# Side-chain substitutions in a minibinder against an MPN domain-containing protein

The site on this MPN domain-containing protein, from a marine sediment metagenome, mixes exposed aromatic and aliphatic side chains with charged ones. A binder must cover the nonpolar surface while accommodating the charges around it. All structures and changes in binding described here are computed, not measured.

Target: MSRPYCHSSKEVFDYLYHALRDLRKEKFKVLFLDAKNQILKEETVFEGTVDSSAVYPREIMKKALRWDASSLIFVHNHPSGDPEPSVSDREITKELVFAANVMQLKVLDHIIIGNNCYFSLADEGMIEDYDIIFQDFSKRDHERKKNQ

Starting 94-residue minibinder: QEEEEEEIYSFIKDPLYILIKIMARSLKAANGGGGDDDFDDDDLDDFIDSIDPDNAFDLLKSFLDDFEPYMSSRELRILENILRLLRIYLERIR

The binder faces the site mainly with helices 1 and 4. Each round substitutes binder residues in the baseline, the best design so far.

## Round 1

F11→M replaces a ring resting on target F98, and N81→S an amide that hydrogen-bonds to the target's V102 backbone and touches Q104. The variant performs worse than the baseline in the prediction. No reliable pose emerges, so contacts cannot explain the loss.

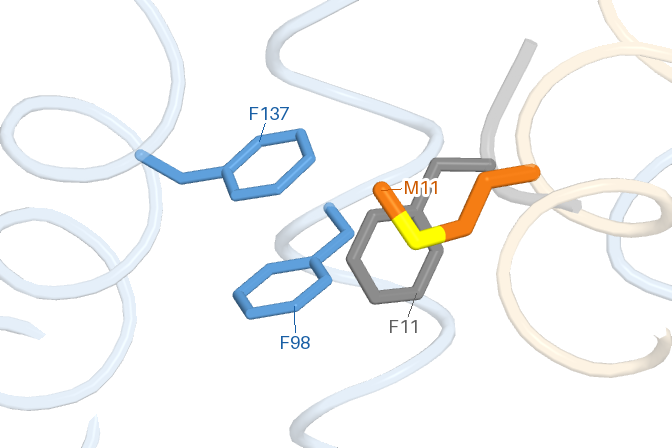
F11→M near target F98 and F137, with the old side chain gray, the new one orange and target residues blue. In every panel, a dashed line is a polar contact in that particular model; the text counts only contacts that most of the models share.

## Round 2

I8→V and P15→A alter helix 1, where I8 touches target F137 and P15 touches target V102 and M103. The pair greatly improves predicted binding and becomes the baseline. V8 meets target F98, F134 and F137, A15 only grazes its neighbors, and binder E5 gains target F137. Removing a proline and trimming a side chain may let the helix seat better.

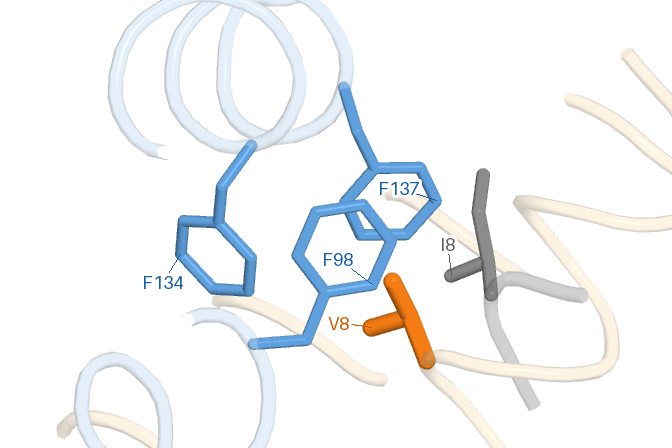
I8→V beside target F98, F134 and F137.

## Round 3

Y17→F removes a hydroxyl beside target R58. R92→K replaces an arginine that hydrogen-bonds to the target backbone, touches F137 and pairs with D141, but lies against R144. The variant is expected to bind more strongly and is carried forward. F17 retains target R58, and K92 only F137. Relief of repulsion from R144 may contribute, as may the lost hydroxyl.

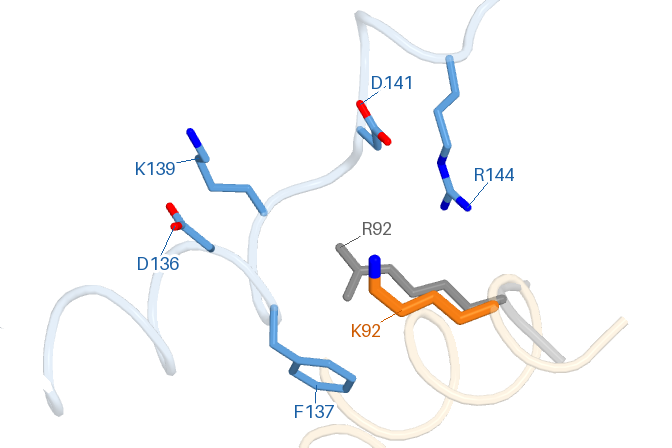
R92→K with target D136, F137, K139, D141 and R144.

## Round 4

E5→H changes a residue touching target F137. R74→I replaces an arginine that lies on target L65, forms a salt bridge with D68 and hydrogen-bonds to the A69 backbone. In the model, this looks like a far worse binder than the baseline. H5 has no stable partner and I74 only brushes L65. Isoleucine cannot supply arginine's polar bonds, a plausible cost.

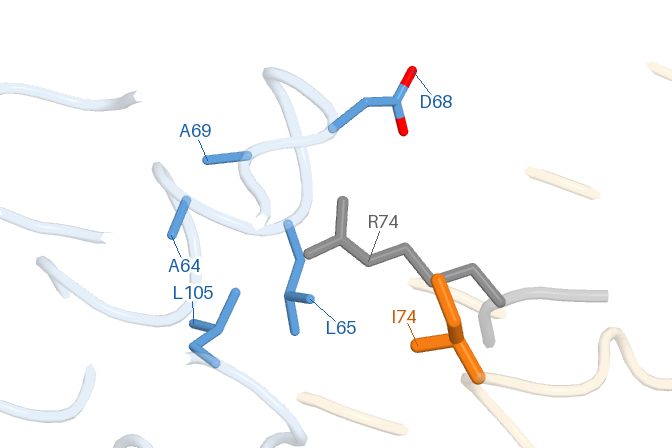
R74→I near target L65, D68 and A69.

## Round 5

E5→D and R74→F revisit the contacts with target F137 and with L65, D68 and A69. Predicted binding comes out much weaker than for the baseline. D5 loses F137, while F74 rests on target L65 and Q104. Nonpolar packing apparently fails to offset the lost contacts.

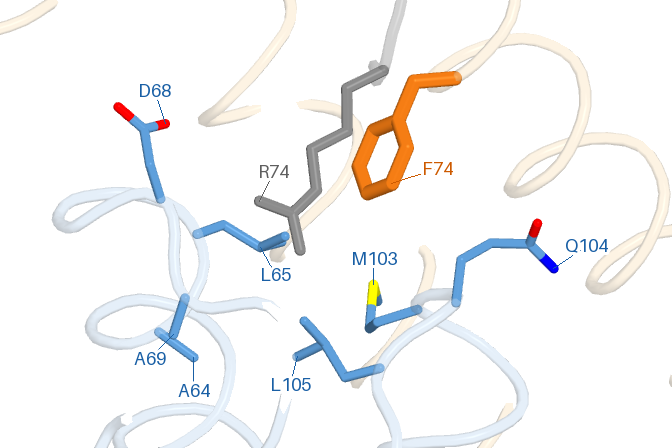
R74→F near target L65, D68, A69 and Q104.

## Round 6

I18→Y replaces a side chain nestled among target R58, M61, K62 and M103, and I22→D one that grazes target L65. Relative to the baseline, the pair is predicted to bind far worse. Y18 touches only K62 and L65, D22 finds no lasting partner, and binder F17 and D45 lose target R58. Tyrosine may be too bulky here, and aspartate ill suited to a leucine neighbor.

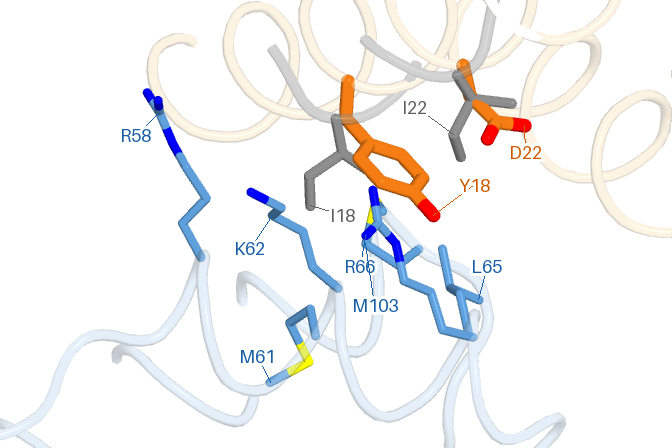
I18→Y and I22→D with target R58, M61, K62, L65 and M103.

## Round 7

V8→I enlarges the residue on target F98, F134 and F137, and F11→L replaces the ring on target P57, E95, F98 and A99. The variant performs on par with the baseline in the prediction and is not adopted. Both positions retain their partners, and L11 adds target M61, suggesting that similar hydrophobic residues can serve.

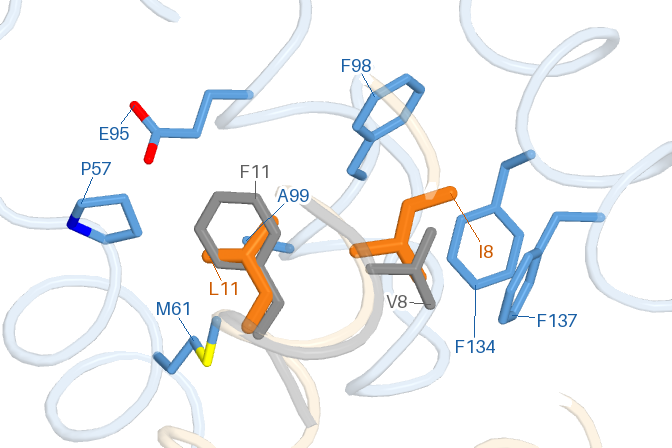
F11→L and V8→I against target P57, M61, F98, F134 and F137.

## Round 8

D14→N neutralizes a salt-bridge partner of target R58. N81→E replaces the amide now bonded to the target's N101 and V102 backbone. The pair sharply weakens predicted binding. N14 hydrogen-bonds to R58 without the charge pairing, and E81 merely touches V102. A carboxylate cannot donate hydrogen bonds to backbone carbonyls, so both changes may cost.

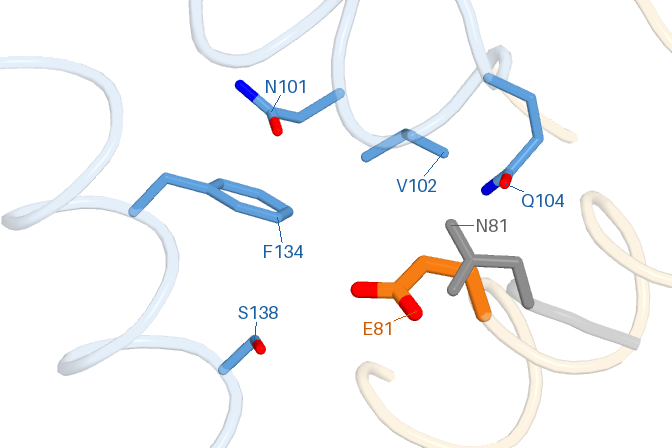
N81→E near target N101, V102 and Q104.

## Round 9

F11→Y adds a hydroxyl to the ring on target P57, E95, F98 and A99, and A15→W enlarges a residue skimming target V102 and M103. The variant is expected to show weaker binding than the baseline. The pose shifts, with W15 covering target F98, A99, V102 and M103 and Y11 retaining only E95. Tryptophan may crowd position 11 out of its place.

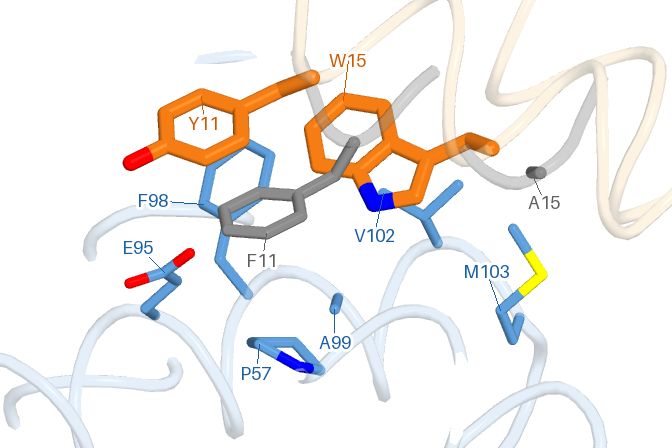
F11→Y and A15→W with target E95, F98, A99, V102 and M103.

## Round 10

F11→N makes that same ring position polar, while L85→F enlarges a residue on target V102, F134, F137 and S138. The modelled variant looks like a worse binder than the baseline. N11 touches F98, A99 and V102, and F85 loses F137. Placing an amide against nonpolar surface is one likely penalty.

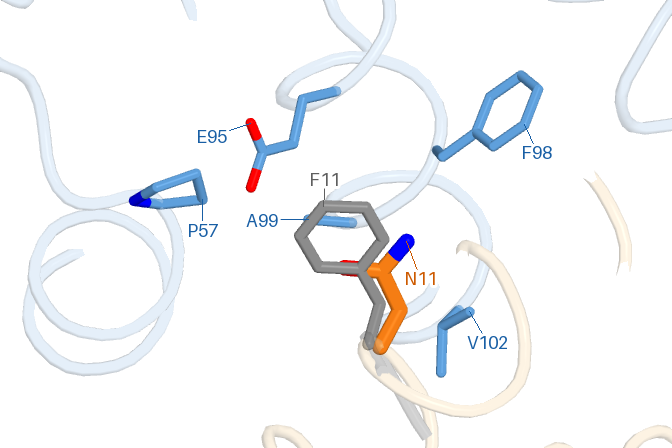
F11→N near target P57, F98, A99 and V102.

## Round 11

D14→E lengthens the acid paired with target R58, and F17→Y restores a hydroxyl beside the same arginine. Computed binding comes out far weaker than for the baseline. Both residues still touch R58 and the salt bridge survives, so the contacts leave this loss unexplained.

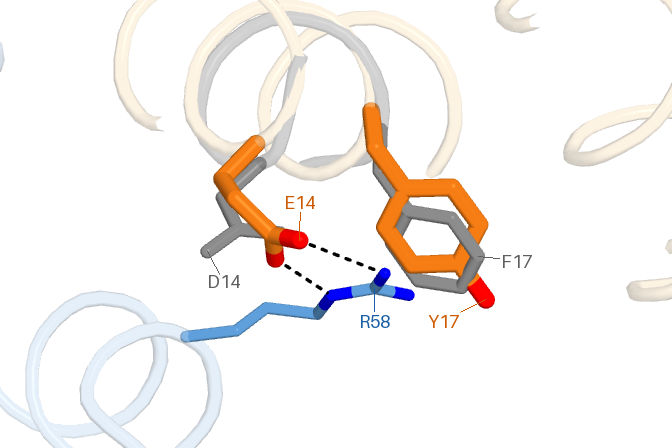
D14→E and F17→Y beside target R58.

## Round 12

E4→W replaces a glutamate that pairs with target K94 and touches F98, while R74→W replaces the arginine bonded to target D68 and A69. The pair is predicted to bind much worse than the baseline. W4 covers target F98, I133 and F137, and W74 touches L65, D68 and L105. The lost polar bonds may outweigh this packing.

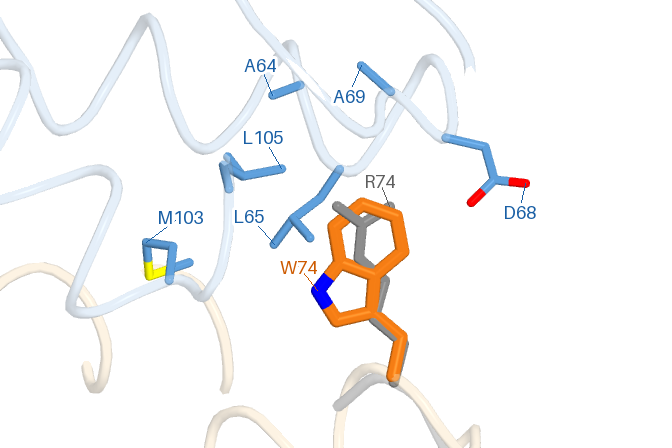
R74→W with target L65, D68, A69 and L105.

## Round 13

I78→Y changes a residue on target L65 and M103, and I88→E one on target F137 and S138. The variant performs far worse than the baseline in the prediction. Y78 trades M103 for Q104, E88 makes only glancing contact, and binder N81 loses its bond to target N101. Added bulk and charge may unseat helix 4.

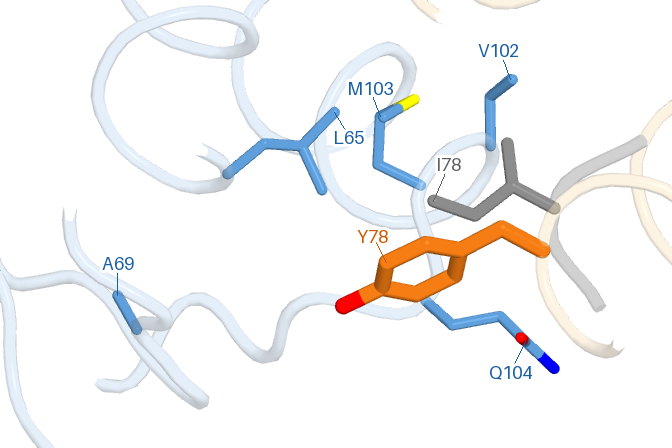
I78→Y near target L65, M103 and Q104.

## Round 14

E5→Y and Y89→R alter residues that respectively touch and graze target F137. The pair has essentially no effect on predicted binding, and the baseline stays. Y5 retains F137, while R89 makes no persistent contact, suggesting that position 89 contributes little.

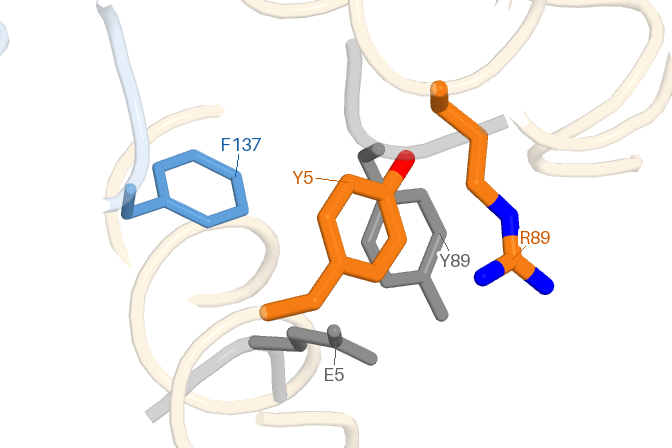
E5→Y and Y89→R near target F137.

## Round 15

D14→A removes the acid paired with target R58, and Y89→F removes a hydroxyl from the ring grazing target F137. Binding is expected to be far weaker than for the baseline. F89 now rests on F137, and A14 touches R58 without a salt bridge, which makes position 14 the likelier cause.

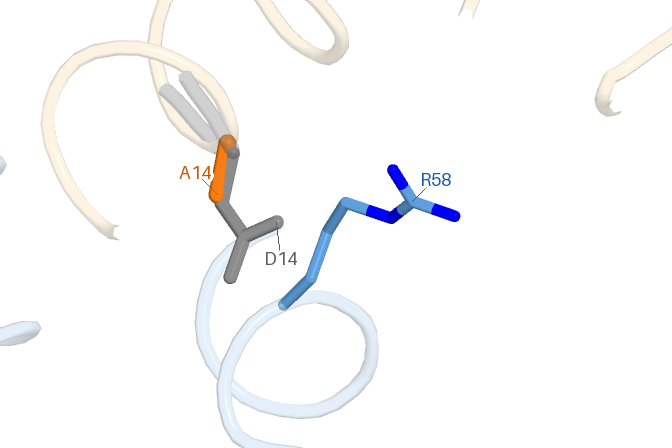
D14→A beside target R58.

## Round 16

F17→M replaces the ring on target R58, and N81→G removes the amide bonded to target N101 and V102. In the model, this looks like a worse binder than the baseline. M17 still touches R58, but binder D14 loses its salt bridge there, and G81 only skims target Q104. Either the lost bonds or glycine's poor helix propensity could contribute.

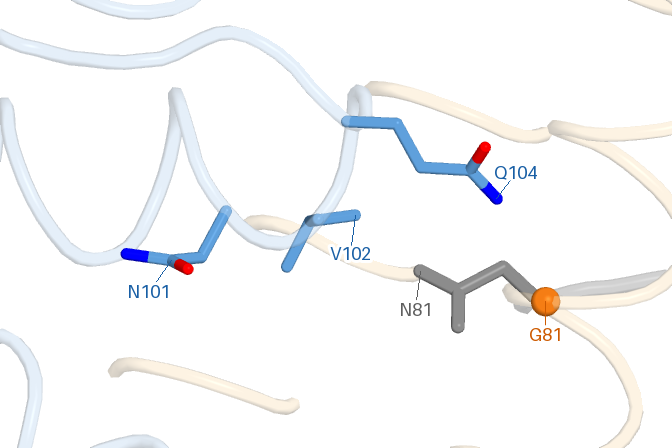
N81→G near target N101, V102 and Q104.

## Round 17

F11→M replaces the ring on target P57, E95, F98 and A99, this time with Y89→V at the fringe of target F137. Predicted binding comes out about equal to the baseline, which is retained. M11 keeps all but P57, and V89 touches F137. This tolerance hints that N81→S drives the loss in round 1, although the baselines differ.

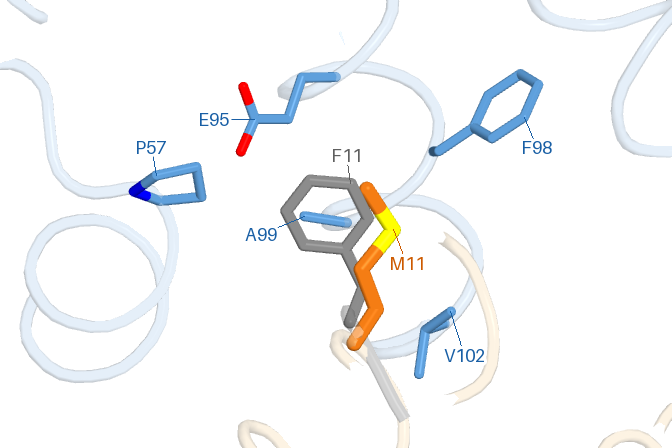
F11→M with target P57, E95, F98 and A99.

## Round 18

E4→I replaces the glutamate on target K94 and F98, and I22→F enlarges the residue grazing target L65. The pair is predicted to bind better and becomes the baseline. I4 gives up the salt bridge but meets target F98 and F137, while F22 lies on L65 and R66. Added nonpolar contact at either end of helix 1 may explain the gain.

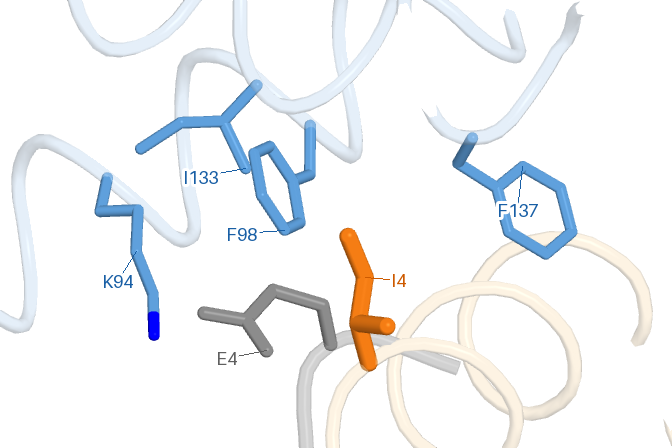
E4→I with target K94, F98, I133 and F137.

## Final design and target preferences

The best design carries E4→I, I8→V, P15→A, Y17→F, I22→F and R92→K. It has a confidently modelled interface and is predicted to bind far better than the start.

Final sequence: QEEIEEEVYSFIKDALFILIKFMARSLKAANGGGGDDDFDDDDLDDFIDSIDPDNAFDLLKSFLDDFEPYMSSRELRILENILRLLRIYLEKIR

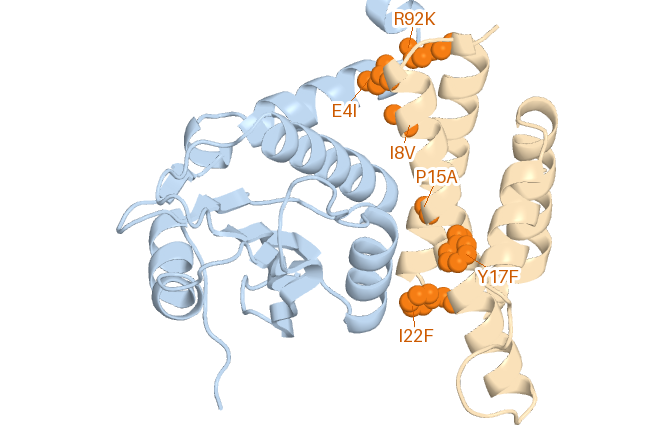
The final complex, with the target pale blue, the binder pale orange and side chains that differ from the start as orange spheres.

Because the substitutions come in pairs, preferences at single positions are inferences. The predictions favor hydrophobic cover of target F98, F134 and F137 by binder I4, V8, L85 and I88, with phenylalanine, leucine or methionine at position 11 and a small residue at 15. Around target R58, M61, L65 and M103, they favor binder F17, I18, F22 and I78. Lysine appears suitable at 92, and position 89 is fairly permissive.

They also favor keeping the binder's polar anchors: D14 for target R58, R74 for target D68 and A69, and N81 for the target's N101 and V102 backbone. Every variant replacing one of these fares worse, even the one with glutamate at 14. The predictions likewise argue against bulky rings at 15, 18 and 78, an amide at 11, and acids at 22 and 88.